A nanobody against a Bradyrhizobium pilus assembly protein

The surface this nanobody covers is an exposed stretch of β-strand on a pilus assembly protein N-terminal domain-containing protein from Bradyrhizobium. Hydrophobic side chains and accessible backbone groups lie along the strand, with polar and charged residues on either side. The structures and outcomes described here all come from computation, and none rests on a binding measurement.

Target sequence: MSGSTSSIELDRSFENILVGNADLIDVHRLGDRLVVVEALAAGSSNLIFVDRRSIAIANIRIIVSNSNAM

Starting nanobody: QVQLVESGGGLVQTGDSLRLSCAASGRTFSVQVYGWFRQAPGKERELVAAINWVGGNTYYADFAKGRFTISRDNAKNMLYLRMSSLKPEDTAVYYCAAGRSRSIPLNPSNWDYWGQGTQVTVSS

In silico complex, binder last:
Amino acid sequence: MSGSTSSIELDRSFENILVGNADLIDVHRLGDRLVVVEALAAGSSNLIFVDRRSIAIANIRIIVSNSNAM
Amino acid sequence: QVQLVESGGGLVQTGDSLRLSCAASGRTFSVQVYGWFRQAPGKERELVAAINWVGGNTYYADFAKGRFTISRDNAKNMLYLRMSSLKPEDTAVYYCAAGRSRSIPLNPSNWDYWGQGTQVTVSS
Repeated sequence: MSGSTSSIELDRSFENILVGNADLIDVHRLGDRLVVVEALAAGSSNLIFVDRRSIAIANIRIIVSNSNAM
Repeated sequence: QVQLVESGGGLVQTGDSLRLSCAASGRTFSVQVYGWFRQAPGKERELVAAINWVGGNTYYADFAKGRFTISRDNAKNMLYLRMSSLKPEDTAVYYCAAGRSRSIPLNPSNWDYWGQGTQVTVSS
């Protein structure tokens, strides 16, 4: 679903966000533990949150469907 | 348009240190993240380290932690990669890259600008 947004809140602070395919999602930081993910195109991409030691604290697979059910 | 030119590669021995440089020029104000990639013969280009330009947050791949340091000089528009304790498996062409996204793309195709690369060869 293009244009949809979802929020993700982590239990711990992250330093950086790694994106597997930036064509599919856009990521907006709202704080040390909170992001908003905007869907851009159908497909799948990993979203990996890392701490200041570059250790993954979460690895989330984002699936964007090309559904236009209104 | 952003141009990136790497330098500092060469032939070194196992255990040596080497500093790579990347000069950025052109419309660099739109760049949000810089990174170093490497490509060994027969392998895919892989992210080594990245730095968010404004905040200075750094990321390192597992193989680079504790041995490599990414840094920047904002006044000179220079990006650096200091590599220490080099091993034969670090042999690769190293590329400087720049992106307009604040997040760090793992896929090389999501980076907007690339240098031509500099060869690093580590002999045993």

Residues are numbered sequentially along each chain, without an antibody numbering scheme. At the outset, the binder's CDR3 loop lies along the target's Ile17 to Val19 and reaches Ala22 and Asp23. CDR2 and the adjoining framework cover the target's Glu15, Asn16, Leu18, Val50 and Ser54. Each variant carries one replacement in the binder and is compared with the parent, meaning the best design so far.

1. N57L replaces a CDR2 asparagine that rests against the target's Glu15 and hydrogen-bonds to its backbone. The variant is predicted to bind worse. Leucine still touches Glu15, and the binder's Ser103 picks up contact with the target's Val19, but the hydrogen bond is gone. Leucine is close to asparagine in size, so the missing polar group is the likely cause.

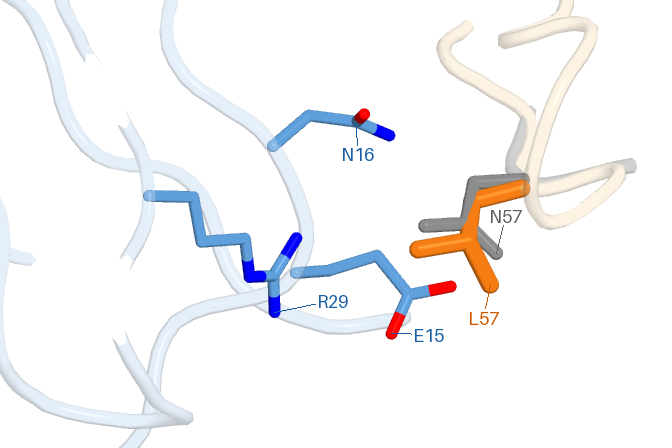
N57L near the target's Glu15, Asn16 and Arg29, with the old side chain gray, the new one orange and target residues blue. Here and below, any dashes link polar atoms that lie close in one sampled model; a bond that most other predictions lack is treated as absent in the text.

2. I104M alters a CDR3 isoleucine that packs against the target's Asn16 and Leu18 while pairing, backbone to backbone, with Ile17 and Val19. Predicted binding is reduced, and the variant cannot be placed reliably on the target. Methionine is also hydrophobic, but it is more flexible and lacks the β-branching that favors an extended backbone, which may weaken the pairing.

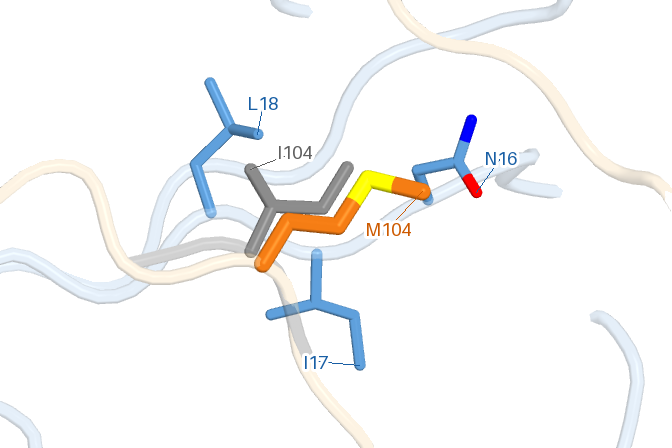
I104M with the target's Asn16, Ile17 and Leu18.

3. I104R puts arginine at the same position, where isoleucine lies on the target's Asn16 and Leu18. The result is a large predicted loss, with no dependable model of the complex. A long, charged side chain probably fits poorly against Leu18, where it would be partly shut off from water.

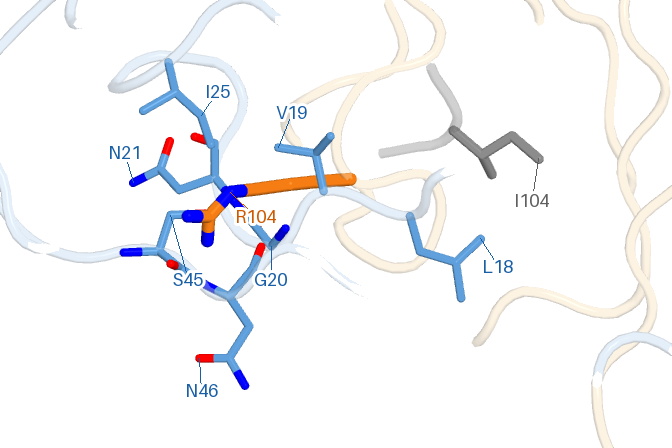
I104R overlaid on the parent's pose, near the target's Leu18, Val19, Gly20 and Asn21.

4. L106V shortens a CDR3 leucine that contacts the target's Leu18 and shares backbone hydrogen bonding with Val19. This variant is predicted to bind worse, and its position on the target is uncertain. Valine keeps the hydrocarbon character but branches nearer the backbone, so it may lack the reach to cover Leu18 well.

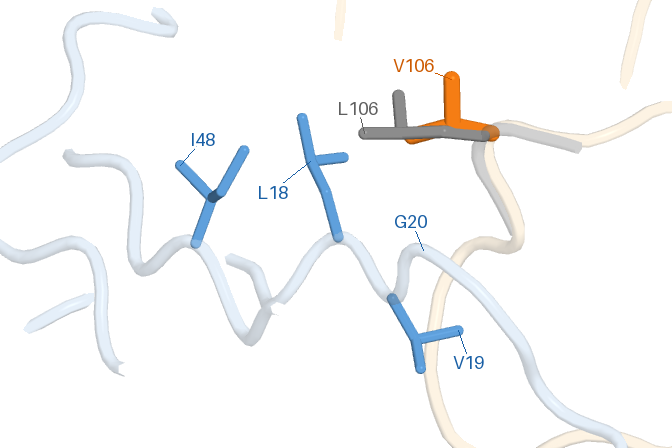
L106V with the target's Leu18, Val19, Gly20 and Ile48.

5. Y59D exchanges the CDR2 tyrosine lying across the target's Leu18, Val50 and Ser54 for aspartate. Predicted binding is greatly reduced, and no convincing binding mode emerges. The likely cost is twofold: a broad ring no longer covers the hydrophobic patch, and a carboxylate that prefers water takes its place.

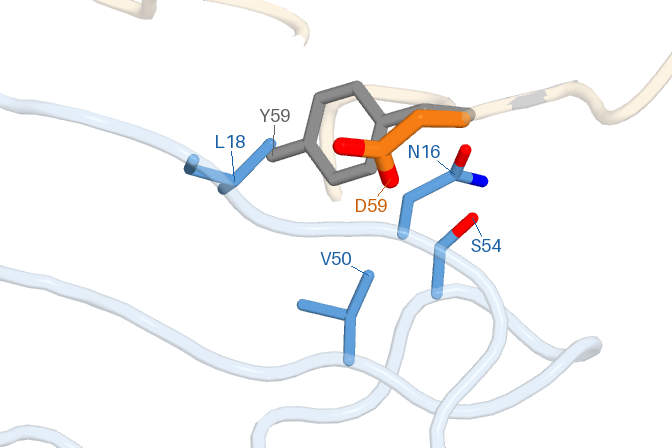
Y59D superimposed on the parent's pose, with the target's Asn16, Leu18, Val50 and Ser54.

6. G55R adds a side chain at a CDR2 glycine that has no consistent contact with the target. It brings a predicted gain and becomes the parent. Arg55 lies against the target's Arg29 despite their shared positive charge, an arrangement that flat guanidinium groups can sometimes accommodate. In CDR3, the binder's Arg102 now forms a salt bridge with the target's Asp26 and touches His28, while Ser103 meets Val19. The benefit may come partly from these more distant adjustments.

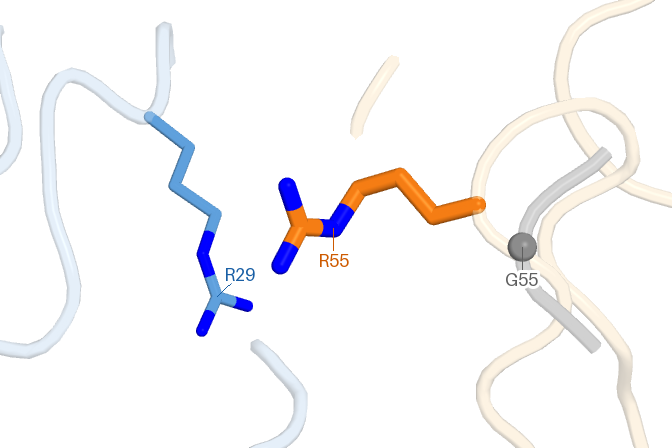
G55R beside the target's Arg29.

7. L106T substitutes threonine for the binder leucine that sits on the target's Leu18 and pairs with Val19. The variant is predicted to bind much worse and has no well-defined placement. Threonine has roughly valine's shape but carries a hydroxyl, so it probably combines short reach with unwelcome polarity.

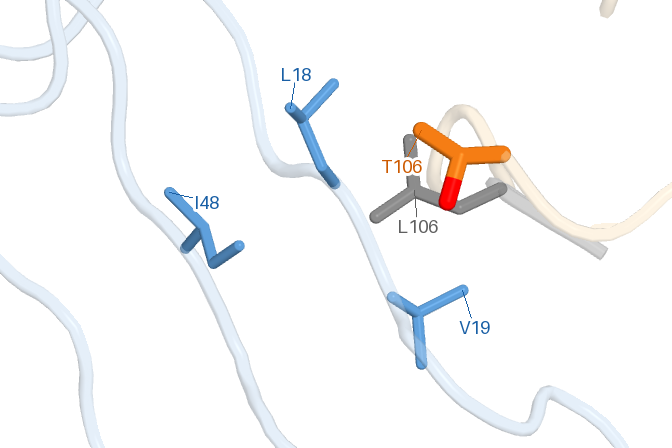
L106T overlaid on the parent's pose, with the target's Leu18, Val19 and Ile48.

8. S101K lengthens a CDR3 serine that only grazes the target's Val19 and Ala22. Predicted binding is essentially unchanged, and the parent stays. Lysine rests on the target's Ala22 and Asp26, and the binder's Arg102 gains a hydrogen bond to His28. However, the binder's Ser103 and Pro105 both lose touch with the target's Val19, so the gains and losses plausibly cancel.

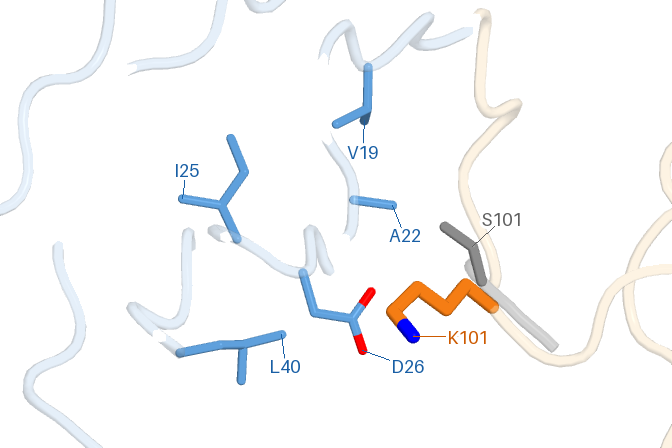
S101K with the target's Val19, Ala22, Ile25, Asp26 and Leu40.

9. R102G removes the CDR3 side chain that forms a salt bridge with the target's Asp26 and leans on His28. A large predicted loss follows, and the complex cannot be modelled with confidence. Glycine offers nothing to pack with and also loosens the loop close to its paired segment. Either effect could matter, so this variant cannot show that the charge itself is needed.

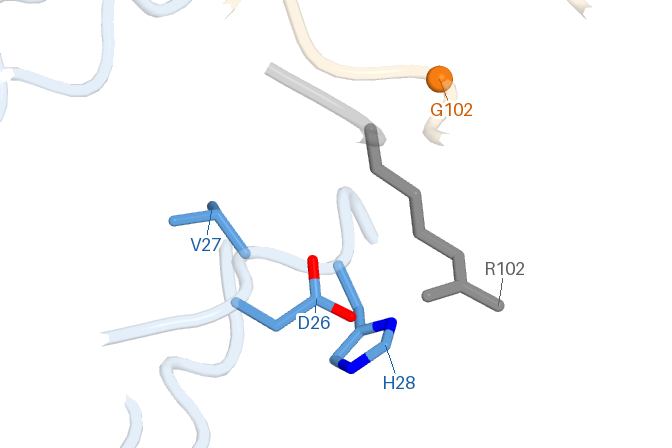
R102G with the target's Asp26, Val27 and His28.

10. T58H changes a CDR2 threonine that hydrogen-bonds to the target's Asn16 through its own backbone. The variant is predicted to bind far worse, with no trustworthy placement. Histidine has the same backbone groups, so that contact does not explain the result. Perhaps the small, β-branched threonine helps hold this strand in shape.

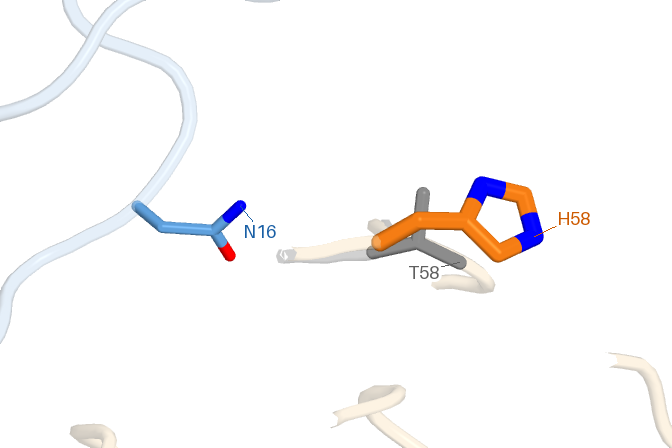
T58H beside the target's Asn16.

11. L106R brings arginine to the binder position where leucine covers the target's Leu18 and pairs with Val19. Predicted binding is sharply reduced, and the model settles on no clear arrangement. Arginine has ample length, but its charged end is probably ill suited to these hydrophobic surroundings.

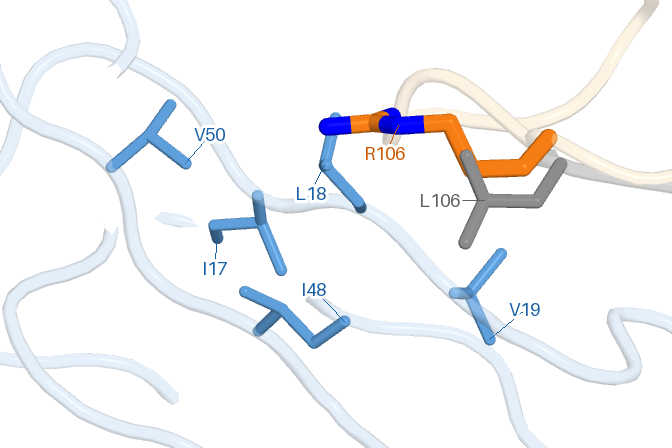
L106R superimposed on the parent's pose, with the target's Ile17, Leu18, Val19, Ile48 and Val50.

12. S101D places aspartate where the binder's serine brushes the target's Val19 and Ala22. The outcome is a predicted loss. Asp101 sits near the target's Asp26, while the binder's Arg102 loses contact with His28 and Pro105 with Val19 and Ala22. Repulsion between the carboxylates may shift the loop, which would fit the tolerance of lysine here.

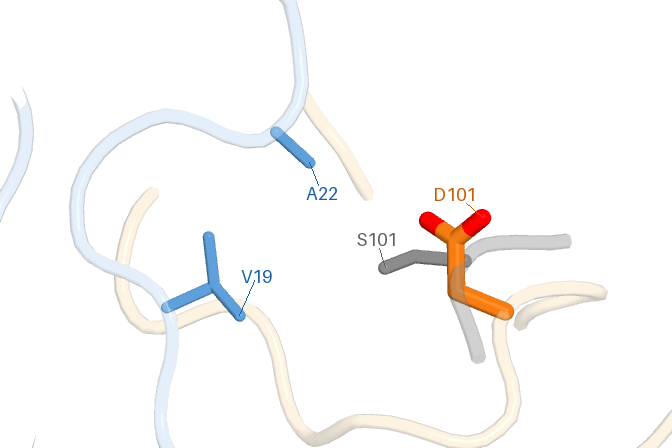
S101D with the target's Val19 and Ala22.

13. R102E reverses the charge of the binder arginine that bridges to the target's Asp26 and touches His28. Predicted binding is improved, and the variant becomes the parent, carrying G55R+R102E. Glu102 packs against the target's His28 and Arg29 and hydrogen-bonds to the Arg29 backbone. The salt bridge disappears, as do the contacts of the binder's Ser103 with Val19 and Pro105 with Val19 and Ala22. Taken with the glycine variant, this suggests that a side chain reaching the His28 region matters more than a positive charge. The nearby Arg29 may also favor an acid.

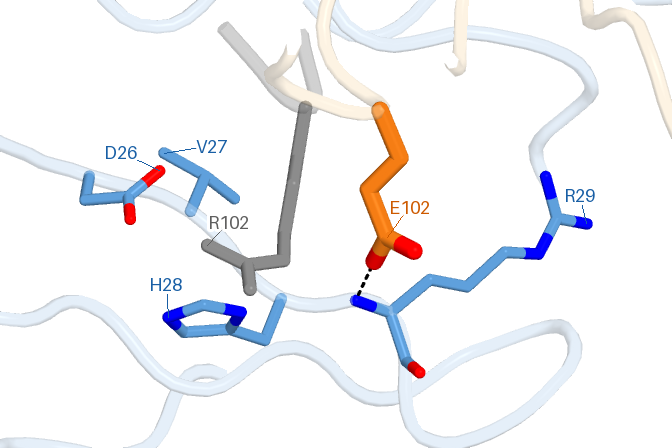
R102E with the target's Asp26, Val27, His28 and Arg29.

14. L106K swaps the binder leucine on the target's Leu18, with its backbone paired to Val19, for lysine. This gives a large predicted loss and no reliable picture of the interface. Lysine's hydrocarbon stem apparently cannot stand in for leucine's compact, branched tip, and its charge likely poses the same problem as arginine's.

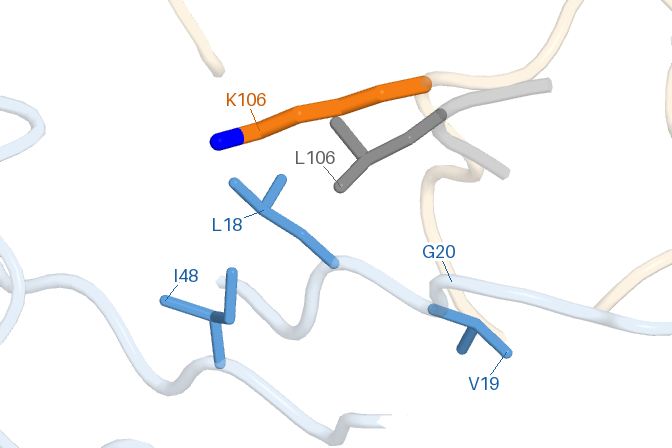
L106K overlaid on the parent's pose, with the target's Leu18, Val19, Gly20 and Ile48.

15. N57R replaces the binder asparagine that touches the target's Glu15 and hydrogen-bonds to its backbone. The variant is predicted to bind worse. Arg57 still touches Glu15, but forms neither that hydrogen bond nor a salt bridge. It also comes close to the target's Arg29, in place of the binder's Arg55. Repulsion may contribute, although the lost hydrogen bond, shared with the leucine variant, is the simpler explanation.

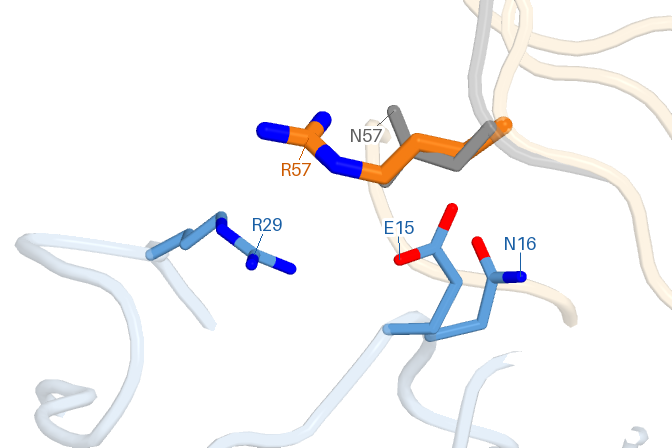
N57R with the target's Glu15, Asn16 and Arg29.

16. I104F sets an aromatic ring where the binder's isoleucine meets the target's Asn16 and Leu18 and pairs with Ile17 and Val19. Predicted binding is reduced. Phenylalanine keeps all these contacts, though the binder's Glu102 no longer packs on the target's Arg29. The local contacts therefore explain little. Since methionine and arginine also lack β-branching, isoleucine's shape may be what matters.

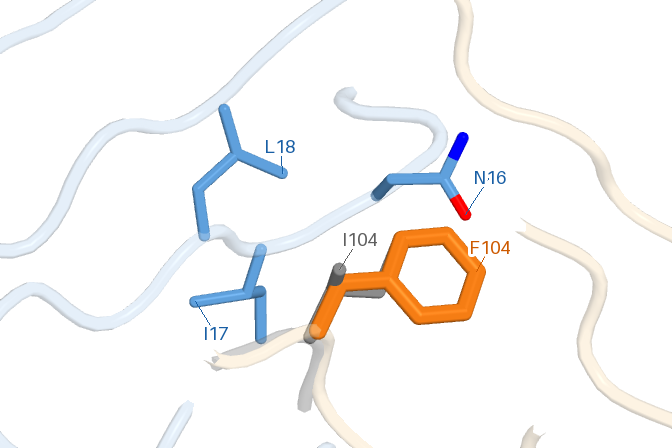
I104F with the target's Asn16, Ile17 and Leu18.

17. N110G strips the side chain from a CDR3 asparagine that touches the target's Ala22 and hydrogen-bonds to its backbone and to Asp23. There is a predicted gain, and G55R+R102E+N110G becomes the parent. Gly110 hardly meets either residue, but the binder's Pro105 regains contact with the target's Ala22, and Leu106 now packs on Val19 and Gly20 as well. Removing the side chain may let the loop settle closer, trading exposed hydrogen bonds for better packing.

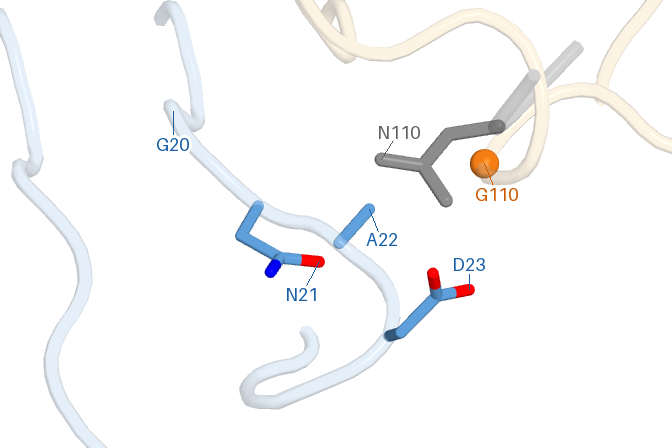
N110G with the target's Gly20, Asn21, Ala22 and Asp23.

18. S103Y enlarges a CDR3 serine that rests on the target's Ile17. Predicted binding stays about the same, and the replacement is not kept. Tyrosine spreads over the target's Ile17, Val19, Asp26 and Val27 and hydrogen-bonds to Asp26, while the binder's Ser101 loses its own bond to that residue. One hydrogen bond seems to substitute for another, and the contacts do not reveal why the wider packing adds nothing.

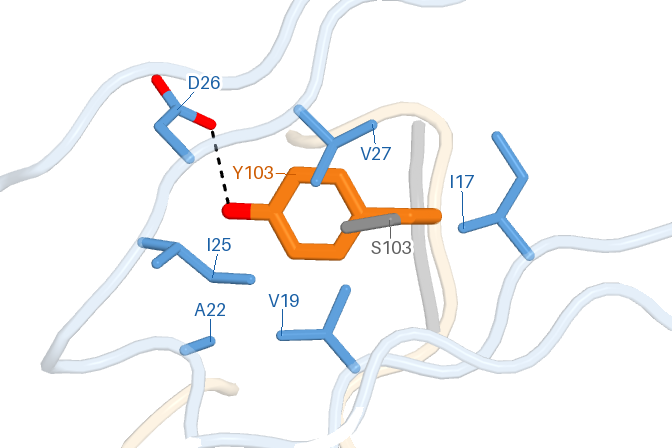
S103Y with the target's Ile17, Val19, Ala22, Ile25, Asp26 and Val27.

19. L106G deletes the binder side chain that now covers the target's Leu18, Val19 and Gly20, at a position whose backbone pairs with Val19. The variant is predicted to bind much worse. The backbone hydrogen bonding survives, but the packing is gone. This suggests that pairing alone is insufficient and that leucine's hydrophobic bulk contributes heavily.

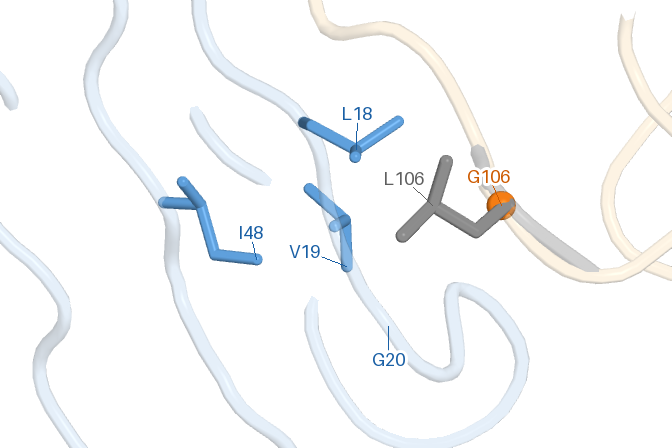
L106G with the target's Leu18, Val19, Gly20 and Ile48.

The best design overall is G55R+R102E+N110G. It is predicted to bind far better than the starting nanobody, and its interface is modelled with confidence.

Final nanobody: QVQLVESGGGLVQTGDSLRLSCAASGRTFSVQVYGWFRQAPGKERELVAAINWVRGNTYYADFAKGRFTISRDNAKNMLYLRMSSLKPEDTAVYYCAAGRSESIPLNPSGWDYWGQGTQVTVSS

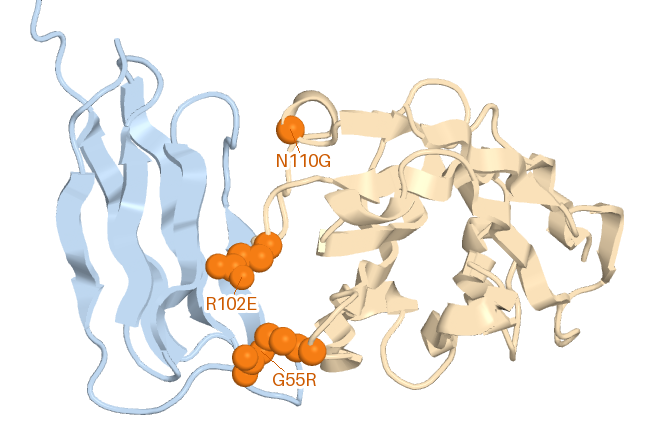
The whole final complex, with the target pale blue, the binder pale orange and the side chains that differ from the start as orange spheres.

The predictions favor a binder that pairs its backbone with the target's Ile17 and Val19 and surrounds Leu18 with well-fitted hydrophobic side chains. Binder positions 104, 106 and 59 carry this core, with β-branched isoleucine, leucine and a broad tyrosine ring respectively. Charge at any of them brings a large predicted loss. Even hydrophobic alternatives at 104 and 106 fall short, as does shrinking 106 to threonine or glycine.

Beside the target's Glu15 and Asn16, the predictions favor a short hydrogen-bonding asparagine at binder position 57 and threonine rather than histidine at 58. Near the target's His28 and Arg29, they favor arginine at 55 and a side chain with some reach at 102, where glutamate outdoes arginine and glycine should be avoided.

Near the target's Ala22 and Asp23, glycine is preferred at binder position 110, with Asn107 and Ser109 supplying hydrogen bonds in the final model. Serine suffices at 101 and 103. Lysine at the first or tyrosine at the second leaves predicted binding unchanged, while aspartate at 101, close to the target's Asp26, is best avoided.